The target was a polymerase nucleotidyl transferase domain-containing protein.

Target sequence: MDEILLNTNKIVLGQVKSALEKTFKHEIKDVILFGSRAKGNANKYSDYDILLILNKDQYDWKYKHKIMGVIYDIELEKNVYIDIHILSEHELKNTLRGTQQIFTSAVKHGVYA

Starting binder sequence: DDDDISEEELIEIIEELFSEIRRLIRELSRRNRDLRRPILRAVVRKFRKIEEDPDNETLKEIVDILIAYSVILVAELASQ

Predicted complex (target, then binder):
């Protein structure tokens, strides 16, 4: 049971990274699973909490919208729920948004794709 | 007639409606009802149509469609 769930987590996390890299190439820096699935407190119905770190310094709503479309296609295909959080490397390192505990904990303790 | 509604405001409304629809479908699915996957597929298709840079009239039509789906899903959830 636990091995199947851990393997499923890795498959979904890998698919997210692969699908994003197919469209956005090198602009995808890290795809990080955090929250209950990363901590081992999840069941098969738990959300995927994912932090996406971008190599870009800035991005607009159209860029974000396209990312969300890729994520929603995966949700539909895999019948899962993905709670995606998007940060640029600039936002992570240089802004107050990057200091939020949810993001700093994900970077430090999360499972990287 | 809100002829000052910007493209950005329309996009924000669409994203909020889609997020609400997604939440409603997720709740229905937890009750062993996978009946809403065709609706989810349809609304995801409308969400992705924004990537084609539609005009504001098309964006308003998408809003109307998403509102209609939202109403249907709220009614279905309330009936259970």
């Amino acid at each position: 049971m636990d091995e199947i769930l851990l393997n499923t987590n890795k498959i979904v996390l890998g698919q997210v990274k692969s699908a994003l890299e197919k469209t956005f190439k090198h602009e995808i820096k890290d795809v990080i699973l955090f929250g209950s699935r990363a901590k081992g407190n999840a069941n098969k119905y738990s959300d995927y909490d994912i932090l996406l770190i971008l190599n870009k310094d800035q991005y607009d709503w159209k860029y974000k919208h396209k990312i969300m479309g890729v994520i929603y296609d995966i949700e539909l295909e895999k019948n899962v729920y993905i709670d995606i959080h998007i940060l640029s490397e600039h936002e992570l390192k240089n802004t107050l948004r990057g200091t939020q505990q949810i993001f700093t904990s994900a970077v430090k303790h999360g499972v990287y794709a | 007639d809100d002829d000052d509604i910007s493209e950005e405001e329309l996009i924000e409304i669409i994203e909020e409606l889609f997020s609400e629809i997604r939440r409603l479908i997720r709740e229905l699915s937890r009750r062993n009802r996978d009946l809403r996957r065709p609706i989810l597929r349809a609304v995801v298709r409308k969400f992705r149509k924004i990537e084609e840079d539609p005009d504001n009239e098309t964006l308003k039509e998408i809003v109307d469609i998403l509102i209609a789906y939202s109403v249907i899903l709220v009614a279905e959830l309330a009936s259970q």

All structures, and all gains or losses in binding, were computed rather than measured.

## Mutant 1: I11V/R22Y/R26K

In helix 1 of the starting binder, the initial reference, I11 touched target W61. R22 lay against target Y72 and Y81, formed a salt bridge with E75, and hydrogen-bonded to Y81 and the I82 backbone. R26 paired with target D47 and touched Y81. The mutant ranked far worse. It had no reliable binding pose; lost arginine interactions may have contributed, but no mutation could be singled out.

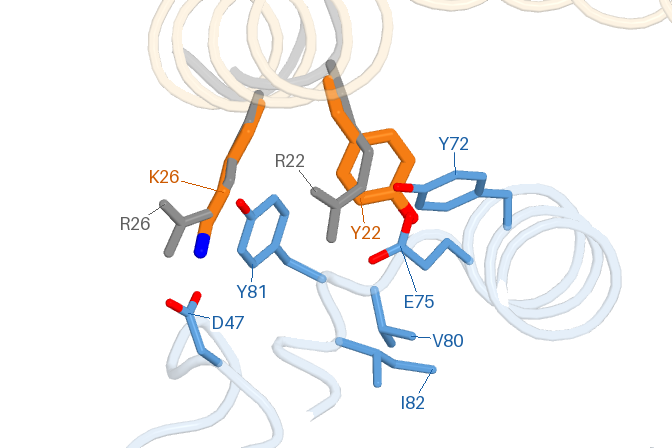
R22Y/R26K overlaid on the reference pose near target D47, E75 and Y81, with old side chains gray, new ones orange and target residues blue. Each close-up shows one of several predicted models, with close polar atoms joined by dashes; the discussion ignores those that don't recur across predictions.

## Mutant 2: I11V/F18Y/E51I

Binder I11 and F18, in helix 1, rested on target W61 and Y72 respectively, while E51, in helix 2, touched target K66. The mutations were predicted to impair binding severely. No dependable complex emerged, although removing a carboxylate beside a lysine was one plausible cost.

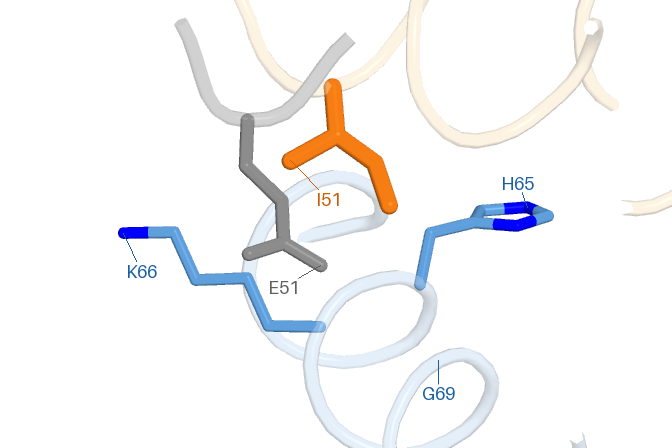
E51I beside target H65, K66 and G69.

## Mutant 3: R26V/R48Y

Binder R26 formed a salt bridge with target D47, and R48, in helix 2, formed one with target D73 while touching G69. Replacing both was predicted to be strongly deleterious. The binder could not be placed with confidence, possibly because two acidic target residues had lost their partners.

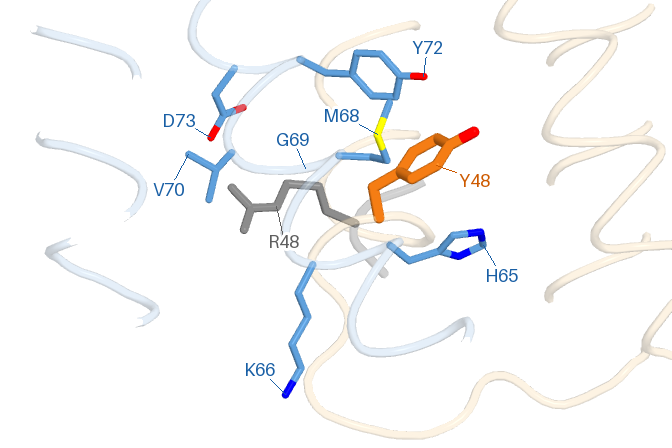
R48Y near target G69, Y72 and D73.

## Mutant 4: E51D

This mutation shortened binder E51, which lay against target K66. It was predicted to be neutral and was not retained. D51 hydrogen-bonded to target H65 instead, and several other contacts shifted, suggesting that either acidic side chain could serve here.

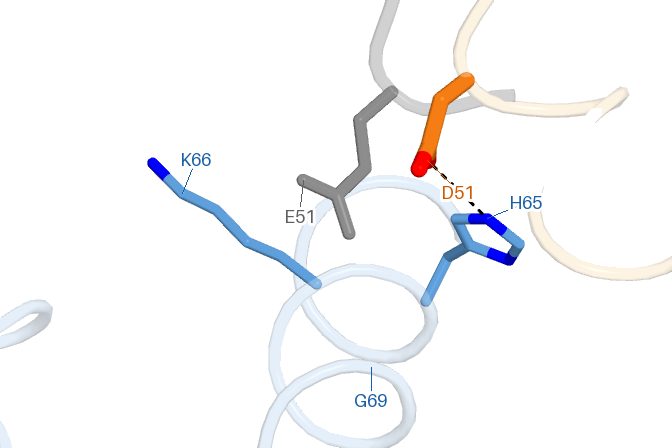
E51D beside target H65, K66 and G69.

## Mutant 5: I11Y/R41F/I50N

Binder I11 and I50 met target W61 from different helices, with I50 also reaching target H65; R41 touched target L76. The mutant ranked far worse than the reference and gave no trustworthy pose. A bulkier residue and a polar one may together have disrupted the hydrophobic packing around the tryptophan.

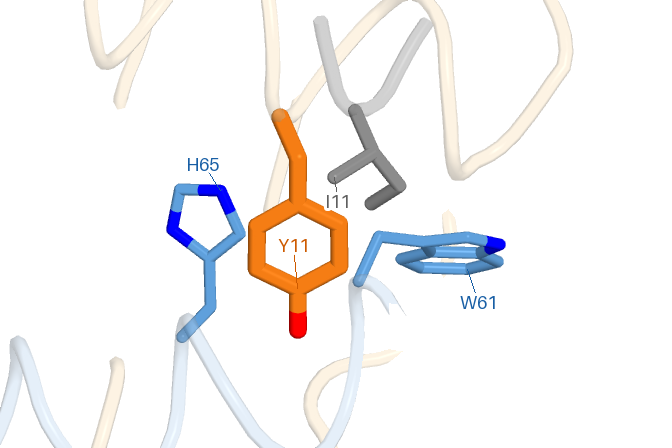
I11Y near target W61 and H65.

## Mutant 6: L40Q

Binder L40, in helix 2, packed against target L76. Glutamine in its place was predicted to impair binding. Q40 still touched that leucine, but its polar amide was probably a poorer partner for a hydrophobic side chain.

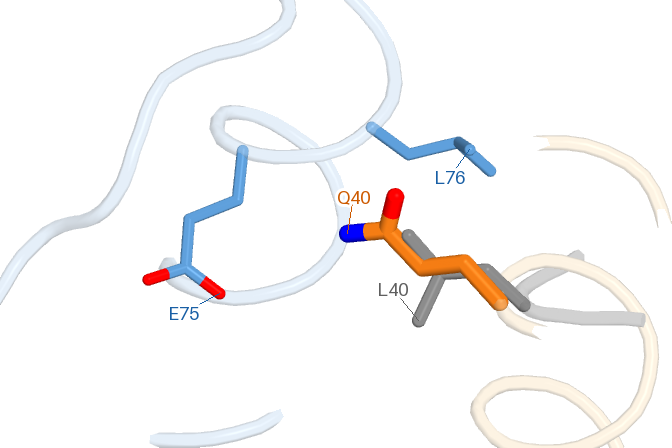
L40Q beside target E75 and L76.

## Mutant 7: R26F

Here binder R26, which paired with target D47 and leaned on Y81, was replaced alone. The mutation was predicted to be highly deleterious, and no reliable pose was found. Phenylalanine offers packing surface but no charge, so the salt bridge probably mattered.

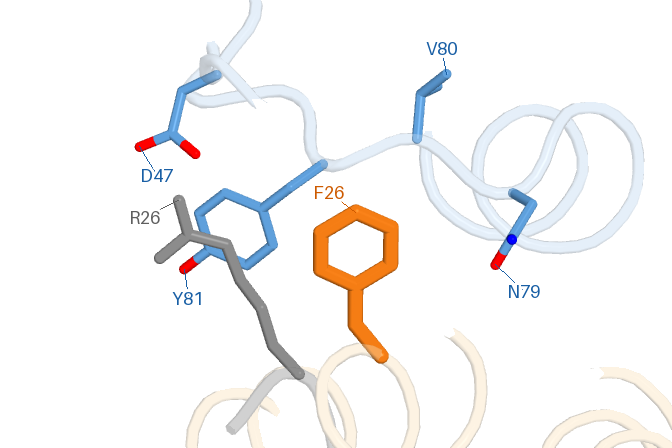
R26F near target D47 and Y81.

## Mutant 8: R22F/L40T/R48G

Binder R22 engaged target Y72, E75, Y81 and I82, L40 touched target L76, and R48 paired with target D73. This combination ranked far worse. Its placement was uncertain, leaving several possible causes: lost salt bridges, less hydrophobic surface, or a helix destabilized by glycine.

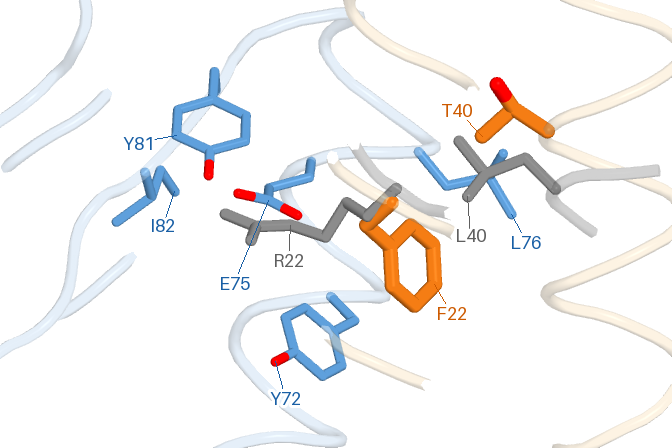
R22F/L40T overlaid on the reference pose near target Y72, E75, L76 and Y81.

## Mutant 9: L24H/F47N

Binder L24, in helix 1, made no persistent target contact. F47, in helix 2, lay against target H65, M68, G69 and Y72, with a hydrogen bond from its backbone to H65. The pair was predicted to improve binding greatly, and the mutant became the reference.

N47 hydrogen-bonded to both the side chain and backbone of target H65 and still touched Y72, while binder E15 and F18 gained packing against that histidine. H24 made no persistent contact either, so the asparagine was the likelier cause, though it was not tested alone.

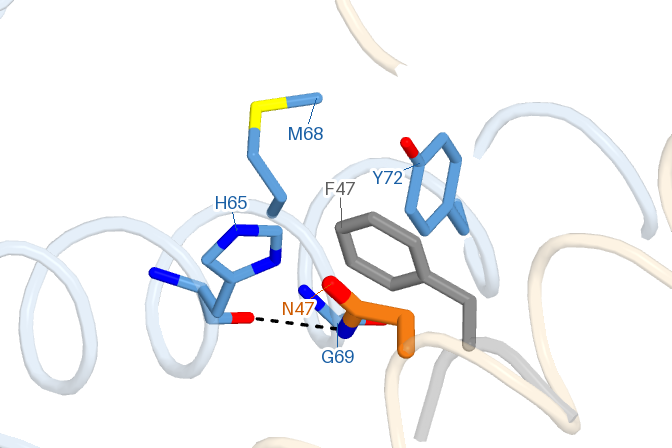
F47N among target H65, M68, G69 and Y72.

## Mutant 10: L40F/V43W

In helix 2 of the new reference, L40 touched target Y72 and L76, and V43 touched the same tyrosine. With both enlarged, the binder ranked far worse. No confident complex was obtained; the aromatic rings may have crowded the helix away from the target.

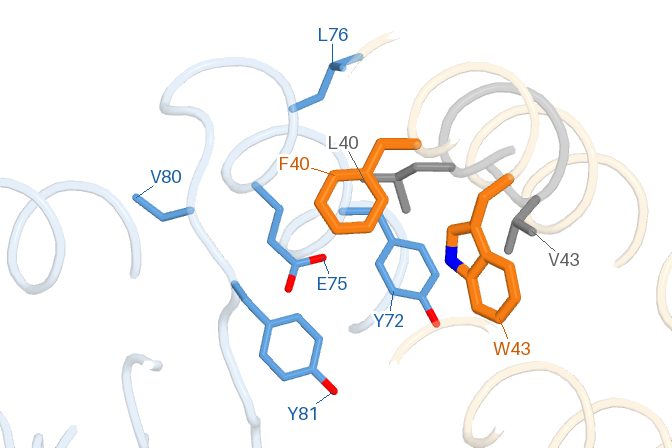
L40F/V43W near target Y72, L76 and Y81.

## Mutant 11: N47S

Binder N47 hydrogen-bonded to target H65 and packed against H65 and Y72. Serine was predicted to be strongly deleterious and left the pose unresolved. Polarity alone seemed insufficient, probably because serine lacks the reach and the separate donor and acceptor groups of asparagine.

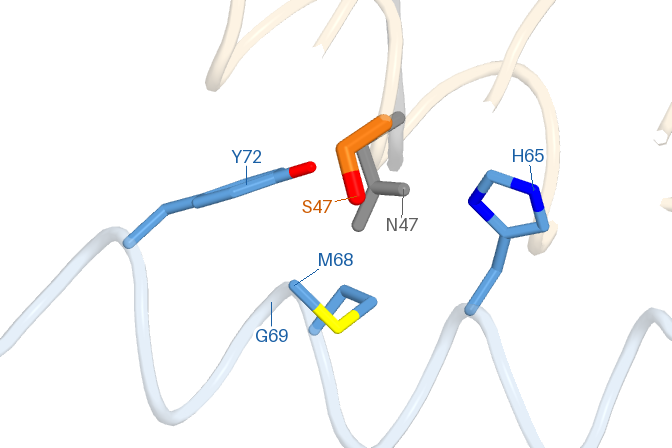
N47S beside target H65 and Y72.

## Mutant 12: R22K/R48E/E51Q

Binder R22 contacted target M68, Y72, E75, Y81 and I82, R48 paired with target D73, and E51 touched target K66. The mutant ranked far worse.

K22 kept the salt bridge to target E75 but lost M68 and Y81, Q51 added contacts with target H65, and E48 had no lasting partner. Binder I25 and R33 also lost contacts. Repulsion between E48 and target D73 may have added to these losses.

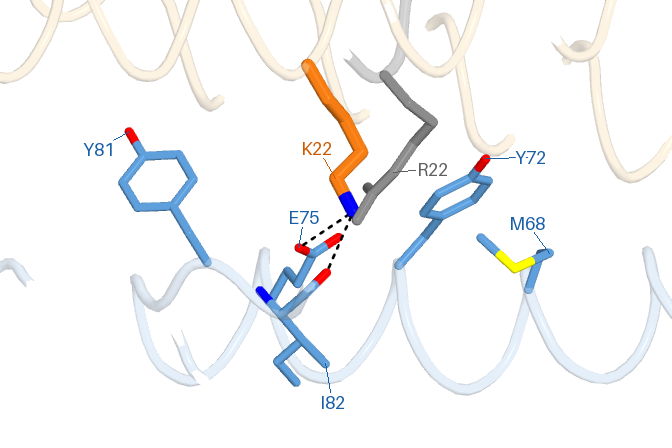
R22K near target Y72, E75, Y81 and I82.

## Mutant 13: S29G/R33Q

Binder S29, in helix 1, grazed target Y81. R33, in helix 2, hydrogen-bonded to the backbones of target loop residues Y45 and N79 and touched V80. The mutations were predicted to impair binding sharply. G29 lost steady contact, Q33 only brushed target N79, and R22 lost its hydrogen bonds to target Y81. A looser hold on the loops and greater flexibility from glycine were both plausible causes.

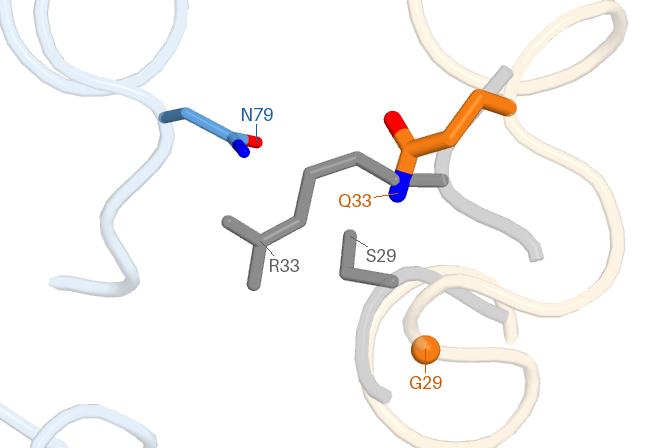
S29G/R33Q near target N79, with the reference binder overlaid on the new pose.

## Mutant 14: V44A

Binder V44, in helix 2, sat against target Y72. Trimming it to alanine was predicted to be beneficial, and this mutant became the reference. A44 kept the contact. Binder R36 gained packing with target V80, and L40 with target E75, although R33 lost some loop contacts. The smaller, helix-favoring residue may have let the helix settle more comfortably.

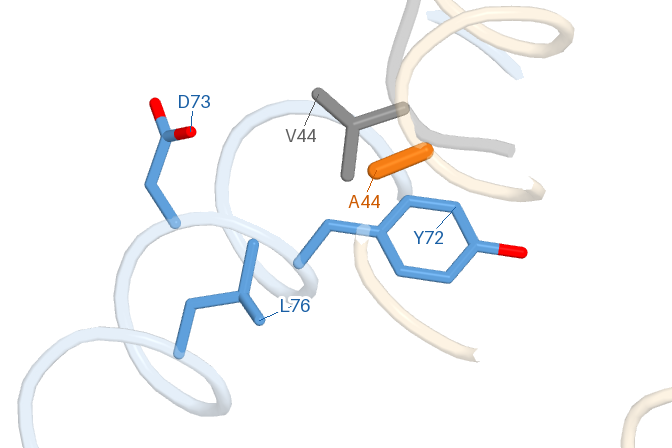
V44A beside target Y72, D73 and L76.

## Mutant 15: R22M/I25L/R36S

Binder R22 paired with target E75 and contacted M68, Y72, Y81 and I82. I25 touched target Y81, and R36, in helix 2, hydrogen-bonded to target N79 and touched V80. The mutant ranked better and was carried forward as the reference.

M22 touched only target Y72, L25 stayed against target Y81, and S36 hydrogen-bonded to the latter. Binder E15 gained a salt bridge to target K64, and R26 and S29 gained packing with target D83 and Y81 respectively. These gains apparently outweighed the loss of the R22 network, though individual contributions remained unknown.

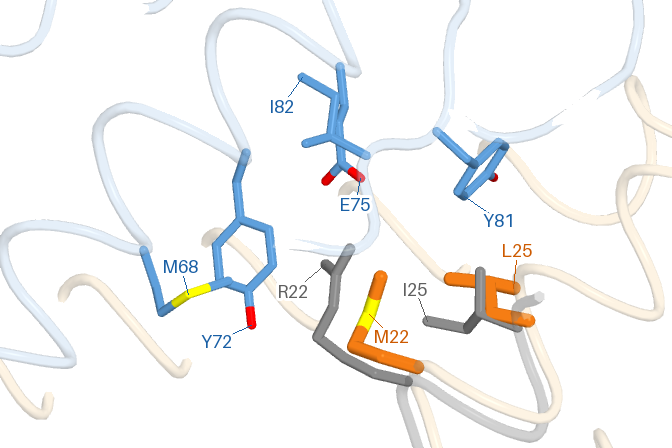
R22M/I25L near target Y72, E75 and Y81.

## Mutant 16: S36F/I50F

Binder S36 hydrogen-bonded to target Y81, and I50 packed against target W61 and H65. Phenylalanine at both sites was predicted to be highly deleterious. No reliable pose remained, perhaps because the serine hydroxyl was lost or either ring was too bulky.

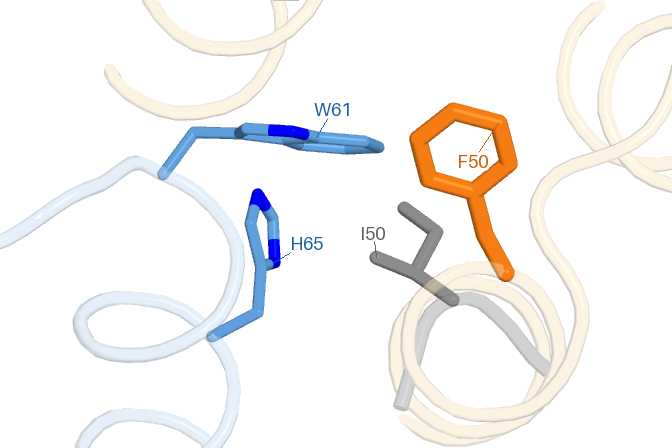
I50F overlaid on the reference pose beside target W61 and H65.

## Mutant 17: E15M/R41Y

Binder E15, in helix 1, paired with target K64 and hydrogen-bonded to H65, while R41 touched target L76. The mutant ranked far worse and could not be positioned reliably. Methionine cannot reproduce the carboxylate's interactions, a likely cost, although R41Y may also have contributed.

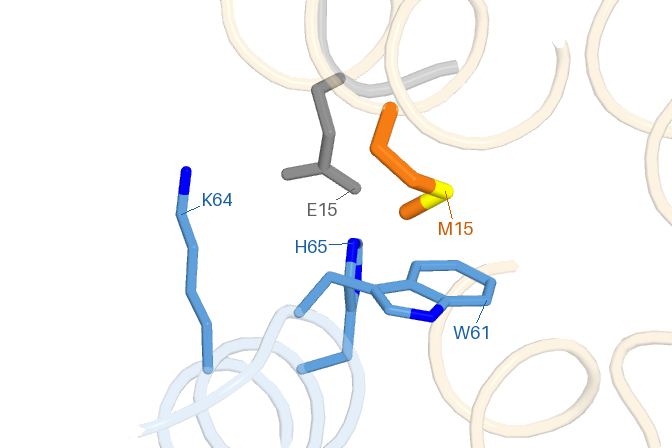
E15M overlaid on the reference pose near target W61, K64 and H65.

## Mutant 18: F18H

Binder F18, in helix 1, packed against target H65 and Y72. Histidine was predicted to impair binding greatly. H18 only skimmed both residues, suggesting that its smaller, more polar ring filled the space poorly.

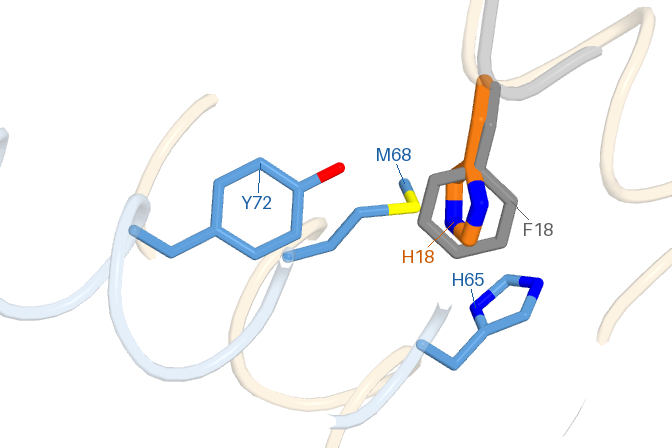
F18H near target H65, M68 and Y72.

## Final design and target preferences

Mutant 15 was the best design overall. It carried R22M/L24H/I25L/R36S/V44A/F47N, ranked far better than the starting binder, and had a confidently predicted interface.

Final binder sequence: DDDDISEEELIEIIEELFSEIMRHLRELSRRNRDLSRPILRAVARKNRKIEEDPDNETLKEIVDILIAYSVILVAELASQ

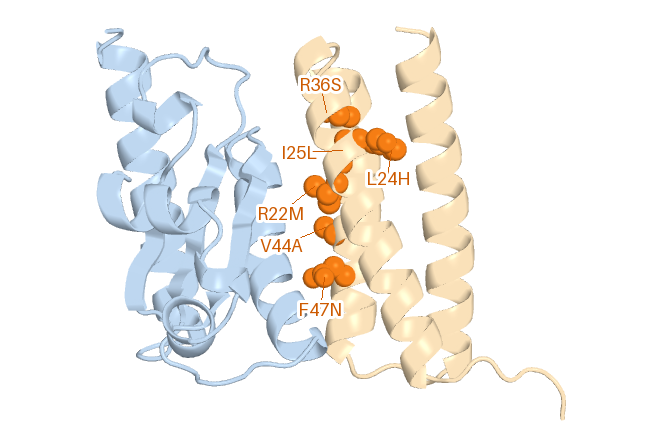
The final complex, with the target pale blue, the binder pale orange and side chains that differ from the start as orange spheres.

The predictions favored two binder helices engaging the target helix from W61 to L76 and the adjoining surface around Y81 and D47. Single mutations gave the clearest guidance for the binder: asparagine at 47 to hydrogen-bond with target H65, phenylalanine at 18 against target H65 and Y72, a small alanine at 44 against the same tyrosine, hydrophobic leucine at 40 against target L76, and arginine at 26 facing target D47. Position 51 accepted either acidic residue in the starting design.

Less directly, combined mutations and modelled contacts favored isoleucines at 11 and 50 around target W61, glutamate at 15 facing target K64 and H65, arginine at 33 reaching the target loops, and M22, L25 and S36 as a set.

The predictions argued against polar replacements at 18 or 40, serine at 47, and removing the charge at 26. New aromatic residues at 11, 22, 36, 40, 41, 43, 48 or 50 also appeared only in designs that ranked far worse, though always alongside other mutations.